An aspartate, set between a pair of glycines and the start of a helix, marked the site where a nanobody was modelled against the nascent polypeptide-associated complex protein of Aeropyrum pernix. All structures and outcomes described here were computed, and none was tested experimentally.

Target sequence: MLPVNPRDLEKMMRRLGIKVEQLSADEARIVLGSGETMVFRSPTVIVMRAKGQPPMVYLVGDYTVEKPREETAAEITEEDVALVAEQAGVSMEEARKALEESGGDIAEAILRLKGEE

Starting nanobody: EVQLVESGGGVVQPGGSLRLSCAASGFLIRYTSLYWYRQAAGIERELIAAILPDGRTFYVDSVKGRFTISRDNSENTMYLQMNSLRAEDTGLYYCARHVRVPDPSSGRVRGYYSWGQGTLVTVSS

Here is the predicted structure of the unmutated complex.
């Protein structure tokens, strides 16, 4: 299998009827599910479009990772708090605080509390 | 579109094994906390296992030592290996993900969970 770079990919995709467009960008940001952001400086952006399909975008370049802008409380239910308290063996108050610090992620809250033991 | 699709459920004898799969689309599981929950008839859905983005895992006491959660980031799929199955493990097994989503208007990070459809596990002699 040949190495795939943007130019070779473009040629292959055009043979398959896929429109390829290369763009210059000053910056690109991808906000990840973790809350972190991948920051690309001056990336090459390649957009591929095929009829009947969502466009695909490739970002080519180096990036850095920025931490989430804010750590804040997430939407937390009393059921979530009770679950964390039971599983970690802590008070409801301690469980709520751990959930708030974990952005509502139950497993992270439990493991944080257990790791402090 | 974000989807979680469970598979691998079935009927098994006590002491048997099953491996459940949770195929994810629309997001990368590498960066997301993923969960297994189960629900027996007439009972609230209960957490059984989780895996965090950094690879740490959690199990409730009732399944610890018998169940193993894992993931294959290249296949974007999470797994639950269930060994030494018991009748009380019977239920509908769901996978779920947790996502932190910043709320620019409030300046707060808000999390949410999304769920698959479930796959049925029946343990009977």

Residues were numbered sequentially along each chain, without an antibody scheme. The aspartate, target Asp105, initially accepted hydrogen bonds from binder Ser33 and Tyr35 in CDR1. CDR2 rested on the neighbouring helices, while CDR3 reached the loop around target Gly103 and Gly104. Each mutant of the binder was made from, and compared with, the best design so far, called the baseline.

The CDR3 change p.Tyr113His was predicted to be damaging and was not kept. The tyrosine had hydrogen-bonded to the backbone of target Gly104 and Ile106. The shorter histidine may have failed to reach it, although the mutant could not be placed reliably.

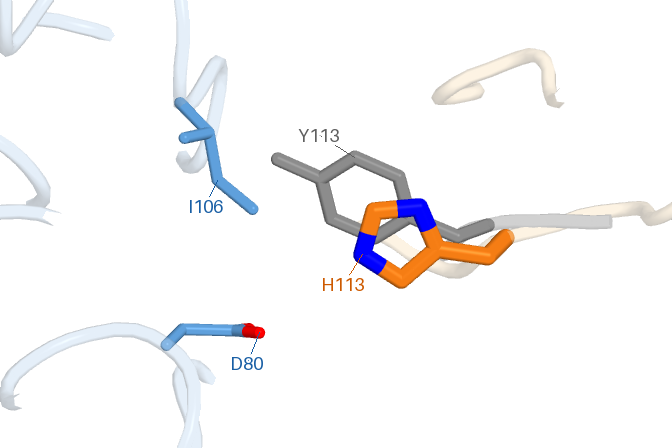
The p.Tyr113His change is shown with the old side chain in gray, the new one in orange, and target Asp80 and Ile106 in blue. The close-ups each come from a single predicted structure, whose polar contacts are dashed; only those that persist from model to model count as bonds in the text.

With p.Arg100Lys and p.Ser105Tyr in CDR3, computed binding went up, and this mutant became the baseline. Lysine kept the salt bridge to target Glu108 but lost arginine's contacts with target Ser102 and Gly103 and its proximity to the like-charged Arg112. Binder position 105 had no stable partner before or after. The pose shifted, and neither change could be credited alone.

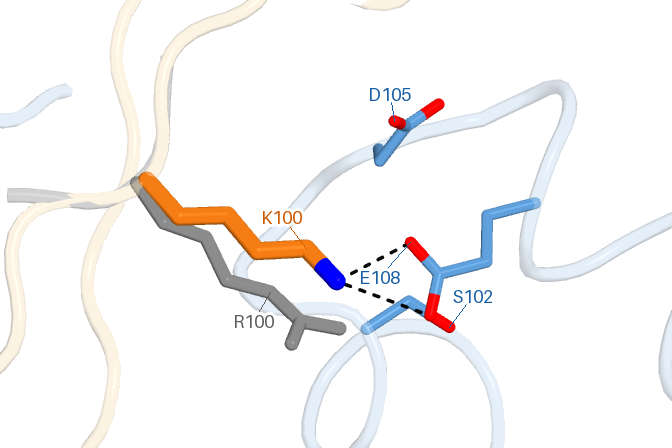
The p.Arg100Lys change is shown with target Ser102, Asp105 and Glu108.

Combining p.Ser33Thr and p.Val109Tyr probably lowered predicted affinity, so the baseline stood. Threonine preserved the hydrogen bond to target Asp105 and added packing against it, while CDR3 position 109 only grazed the target with either side chain. Losses elsewhere, including binder Tyr35 against target Ile106, may have outweighed the gains.

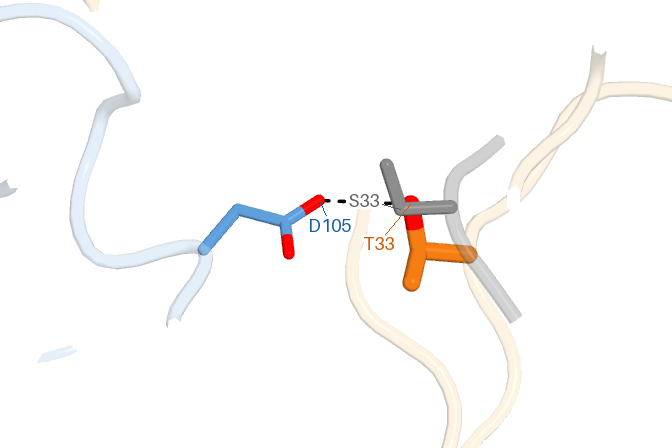
The p.Ser33Thr change is shown with target Asp105.

The mutant carrying p.Tyr35Thr and p.Gly111Tyr was predicted to bind far worse and was discarded. Binder Tyr35 had hydrogen-bonded to target Asp105 and the backbone of Ile106 and Ala107, and Gly111 in CDR3 had paired with the backbone of target Ala74 and Gly103. No dependable arrangement emerged, and either change could have been responsible.

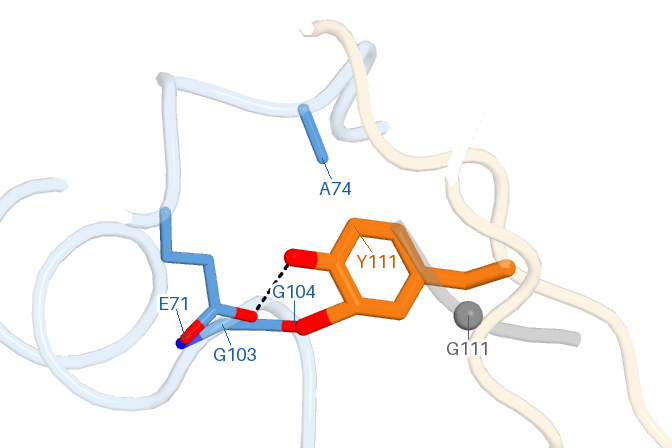
The p.Gly111Tyr change is shown with target Glu71, Ala74, Gly103 and Gly104.

The change p.Val101Arg was predicted to be advantageous and entered the baseline. Valine at this CDR3 position had made no lasting contact, whereas arginine formed a salt bridge with target Glu71. A long, positive side chain appeared to suit this acidic stretch of the target.

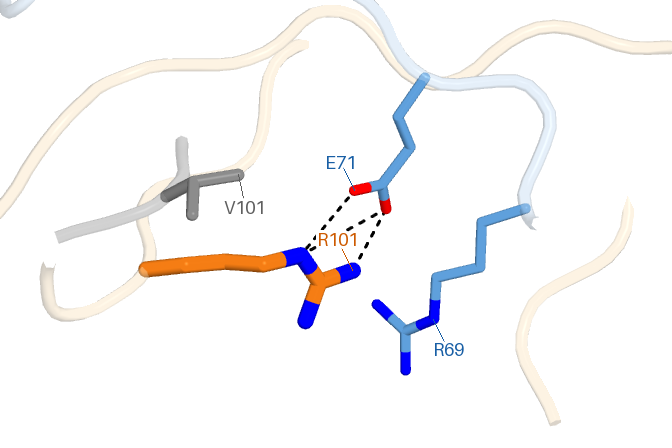
The p.Val101Arg change is shown with target Arg69 and Glu71.

Together, p.Leu28Thr, p.Ser33Thr, p.Leu34Met and p.Pro104Tyr gave higher predicted affinity, and all were carried forward. In CDR1, Thr28 gained a main-chain hydrogen bond with target Gly33. Binder Ser33 had by then only brushed target Ala107, whereas threonine hydrogen-bonded to and packed against Asp105. Binder positions 34 and 104 remained without stable partners. The threonines offered a plausible explanation, but neither was tested alone.

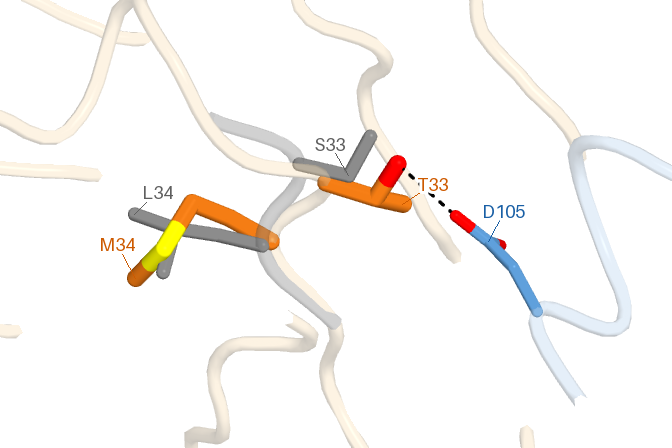
The p.Ser33Thr and p.Leu34Met changes are shown with target Asp105.

When p.Gly111Tyr was made alone, computed binding went down sharply, and the baseline was retained. Glycine had allowed backbone pairing with target Ala74 and Gly103, but the mutant had no well-defined placement. So close an approach probably left no room for a ring.

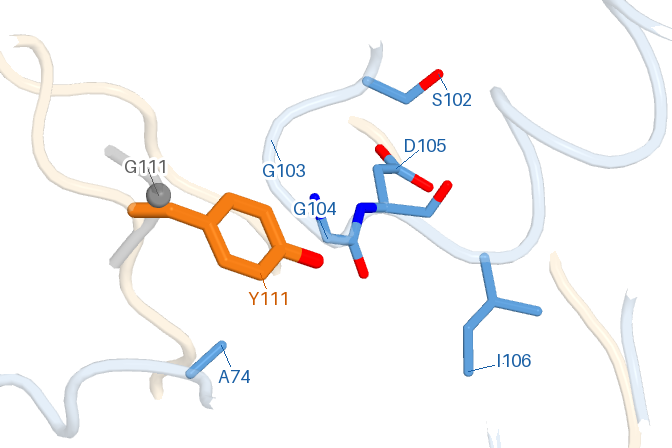
The p.Gly111Tyr change is shown with target Ala74 and Ser102 through Ile106.

The p.Lys100Leu mutant was predicted to bind worse and was set aside. Lysine had lain against target Ser102 and formed a salt bridge with Glu108, whereas leucine merely skimmed Ser102 and Gly103. Losing the charge pair apparently cost more than was saved by ending repulsion from target Arg112.

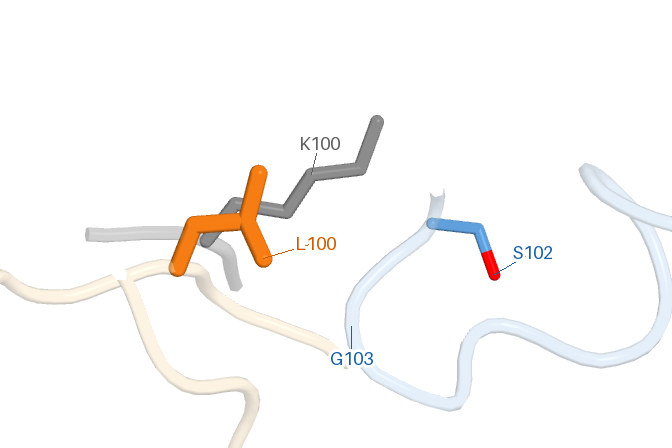
The p.Lys100Leu change is shown with target Ser102 and Gly103.

At the base of CDR3, p.Arg97Leu was predicted to be severely damaging and was not adopted. Arginine had supplied a salt bridge to target Glu71 and a hydrogen bond to the backbone of target Ser34. Leucine made neither and the binder shifted, suggesting that these polar links had helped to orient it.

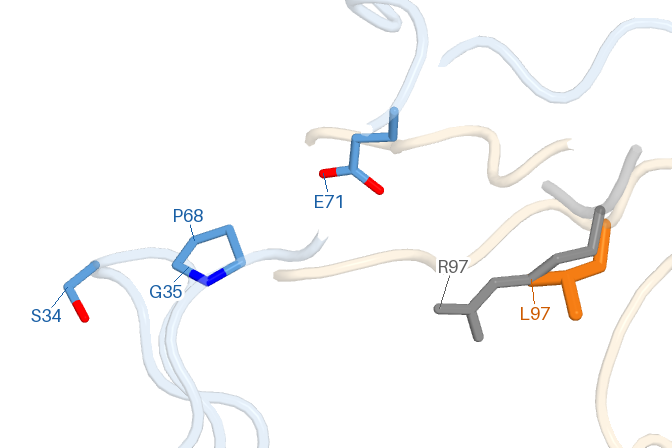
The p.Arg97Leu change is shown with target Ser34, Gly35, Pro68 and Glu71.

The combination of p.Tyr35His, p.Arg97Thr, p.His98Gln and p.Gly111Ile was predicted to be tolerated, leaving computed binding about level and the baseline unchanged. Binder positions 35 and 97 lost their contacts. Glutamine hydrogen-bonded to the backbone of target Gly104 and Ile106 instead of Gly103, and isoleucine traded glycine's backbone pairing for packing against target Gly104. The nanobody sat differently, so this tolerance need not have applied to the baseline pose.

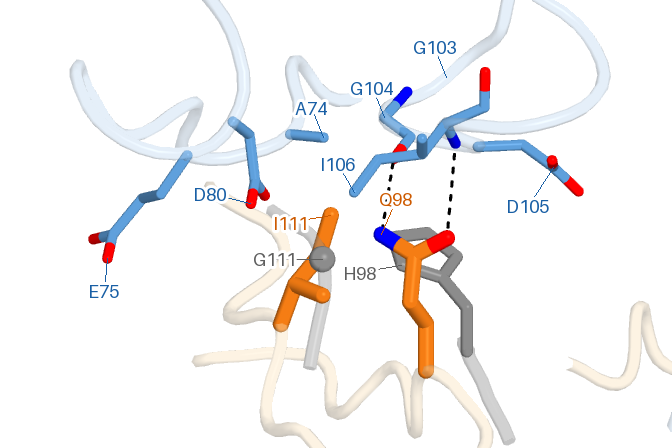
The p.His98Gln and p.Gly111Ile changes are shown with target residues including Ala74, Gly103, Gly104 and Ile106.

With p.Arg56Ala and p.Gly111Ile, predicted affinity was much lower, and neither was kept. Arg56 in CDR2 had rested on target Leu111, and binder Gly111 had bonded to the target backbone. The mutant could not be positioned with confidence, perhaps because of lost packing, crowding by isoleucine, or both.

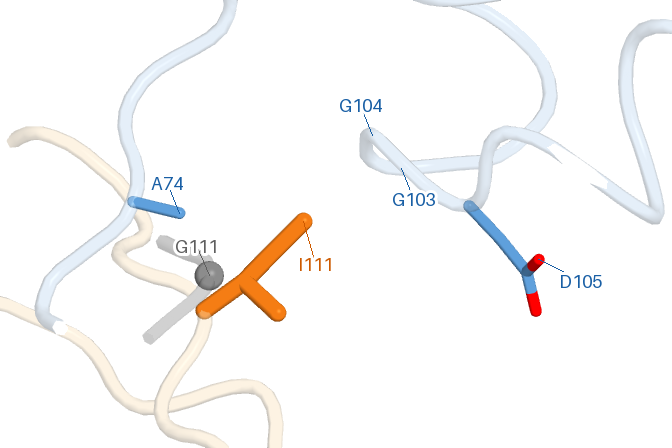
The p.Gly111Ile change is shown with target Ala74, Gly103, Gly104 and Asp105.

Pairing p.Tyr35Asn with p.Gly111Ser sent computed binding steeply down, so the baseline held. Serine retained hydrogen bonds to target Ala74 and Gly103, but asparagine reproduced none of tyrosine's contacts with target Asp105, Ile106 and Ala107. This implicated the loss of tyrosine without isolating it.

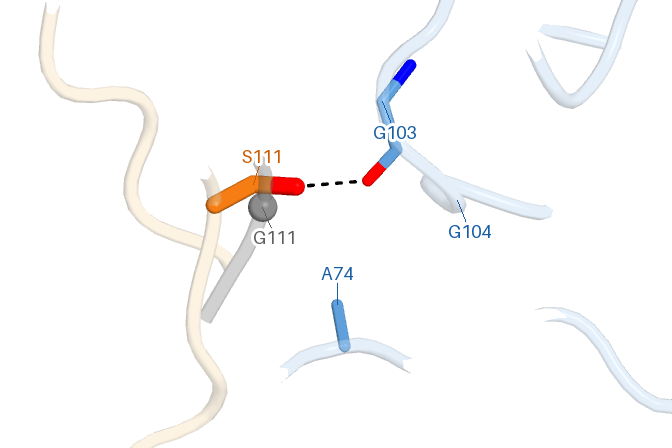
The p.Gly111Ser change is shown with target Ala74, Gly103 and Gly104.

A mutant restoring starting residues through p.Thr33Ser, p.Lys100Arg, p.Arg101Val and p.Tyr105Ser was predicted to bind worse and was dropped. Binder Ser33 kept the hydrogen bond to target Asp105 without the packing, Arg100 still paired with target Glu108, and binder position 105 remained unengaged. Valine touched target Lys67 but lacked arginine's salt bridges to Glu36 and Glu71, a likely contributor given the earlier result for p.Val101Arg.

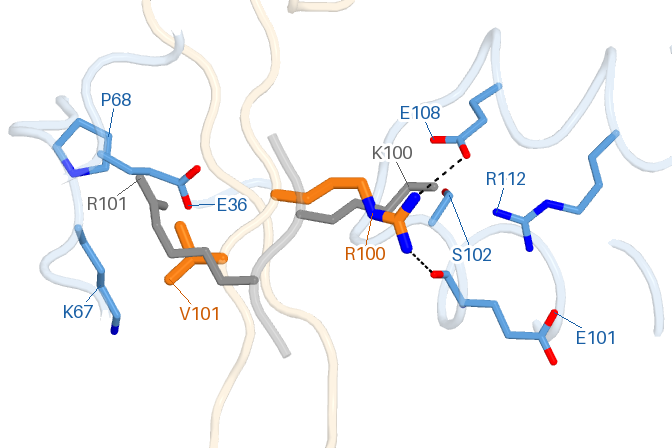
The p.Lys100Arg and p.Arg101Val changes are shown with target residues including Glu36, Lys67, Glu108 and Arg112.

Jointly, p.Phe58Ile and p.His98Gln were predicted to be highly damaging and were rejected. The phenylalanine in CDR2 had covered target Gln87, Ala107 and Ile110, while the histidine had engaged target Gly103 and Asp105. No reliable complex was obtained, leaving the share of each change unresolved.

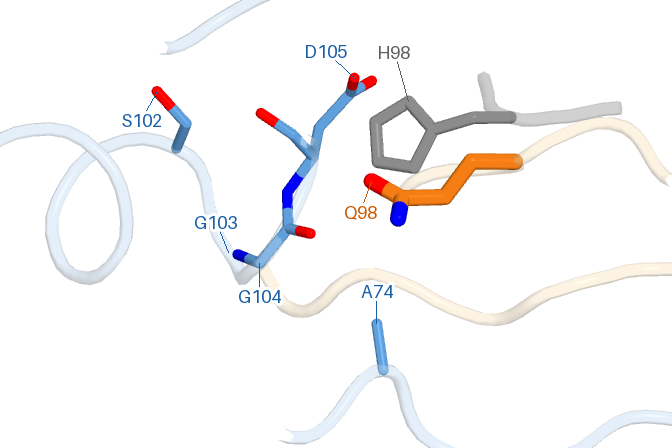
The p.His98Gln change is shown with target Ala74 and Ser102 through Asp105.

For p.Thr28His with p.Gly111Leu, predicted affinity was far lower, and the baseline remained. The threonine had made a main-chain bond with target Gly33, as had the glycine with target Ala74 and Gly103. The mutant's placement was uncertain. Crowding by leucine would fit the p.Gly111Tyr result, although histidine may also have contributed.

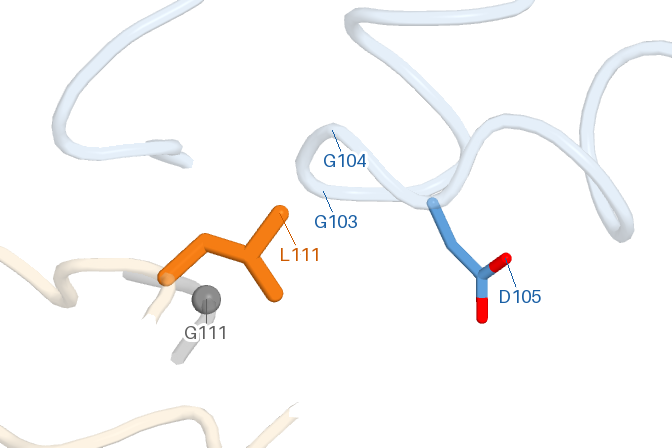
The p.Gly111Leu change is shown with target Gly103, Gly104 and Asp105.

The mutant with p.Arg30Ser and p.His98Phe was predicted to bind better and became the baseline. Position 30 in CDR1 had no persistent contact in either form. Phenylalanine gave up histidine's hydrogen bond to the backbone of target Gly103, but extended the packing from Asp105 to Ala74 and Gly104. The larger ring may have fitted these small residues well, although its effect was not isolated.

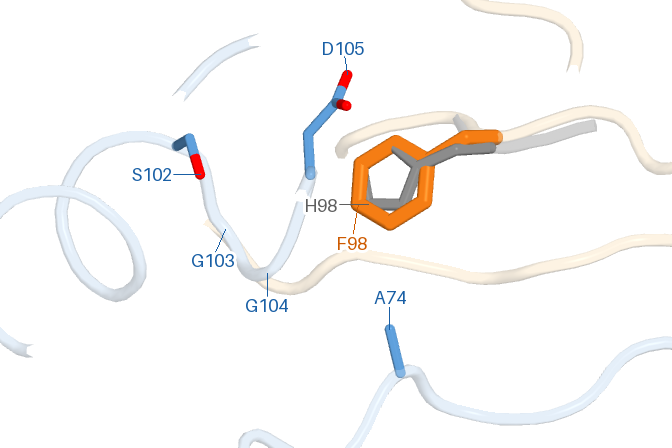
The p.His98Phe change is shown with target Ala74 and Ser102 through Asp105.

This last mutant was the best overall and was predicted to bind far better than the starting nanobody, with moderate confidence in its modelled interface. It carried p.Leu28Thr, p.Arg30Ser, p.Ser33Thr, p.Leu34Met, p.His98Phe, p.Arg100Lys, p.Val101Arg, p.Pro104Tyr and p.Ser105Tyr.

Final nanobody: EVQLVESGGGVVQPGGSLRLSCAASGFTISYTTMYWYRQAAGIERELIAAILPDGRTFYVDSVKGRFTISRDNSENTMYLQMNSLRAEDTGLYYCARFVKRPDYYSGRVRGYYSWGQGTLVTVSS

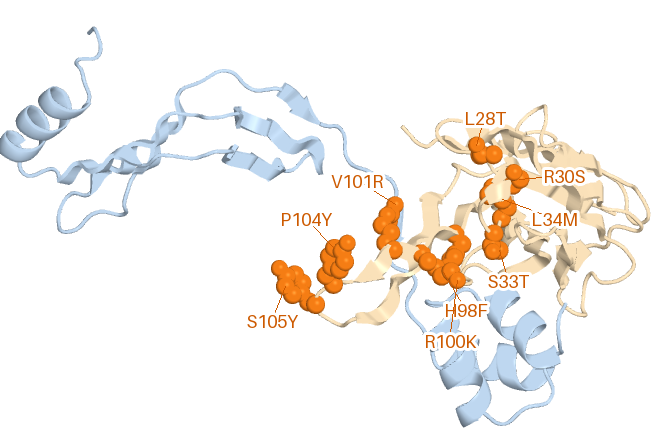
The final complex is shown with the target in pale blue, the binder in pale orange, and side chains differing from the start as orange spheres.

The predictions favored a binder that fitted closely around target Asp105 and the adjoining backbone, with Tyr35 and Thr33 supplying hydrogen bonds and Phe98 supplying aromatic packing. Binder Leu47, Leu52 and Phe58 covered the hydrophobic helix face, while Gly111 and Tyr113 paired with the target's main chain. Positive side chains were favored in CDR3, with Arg97 and Arg101 facing target Glu71 and Lys100 facing target Glu108, each supported by a single-change comparison.

The predictions argued against aliphatic replacements for those charges, against histidine at binder position 113 and, less directly, against shortening Tyr35. They also disfavored bulk at binder position 111, which was tolerated only alongside other changes and in a different pose.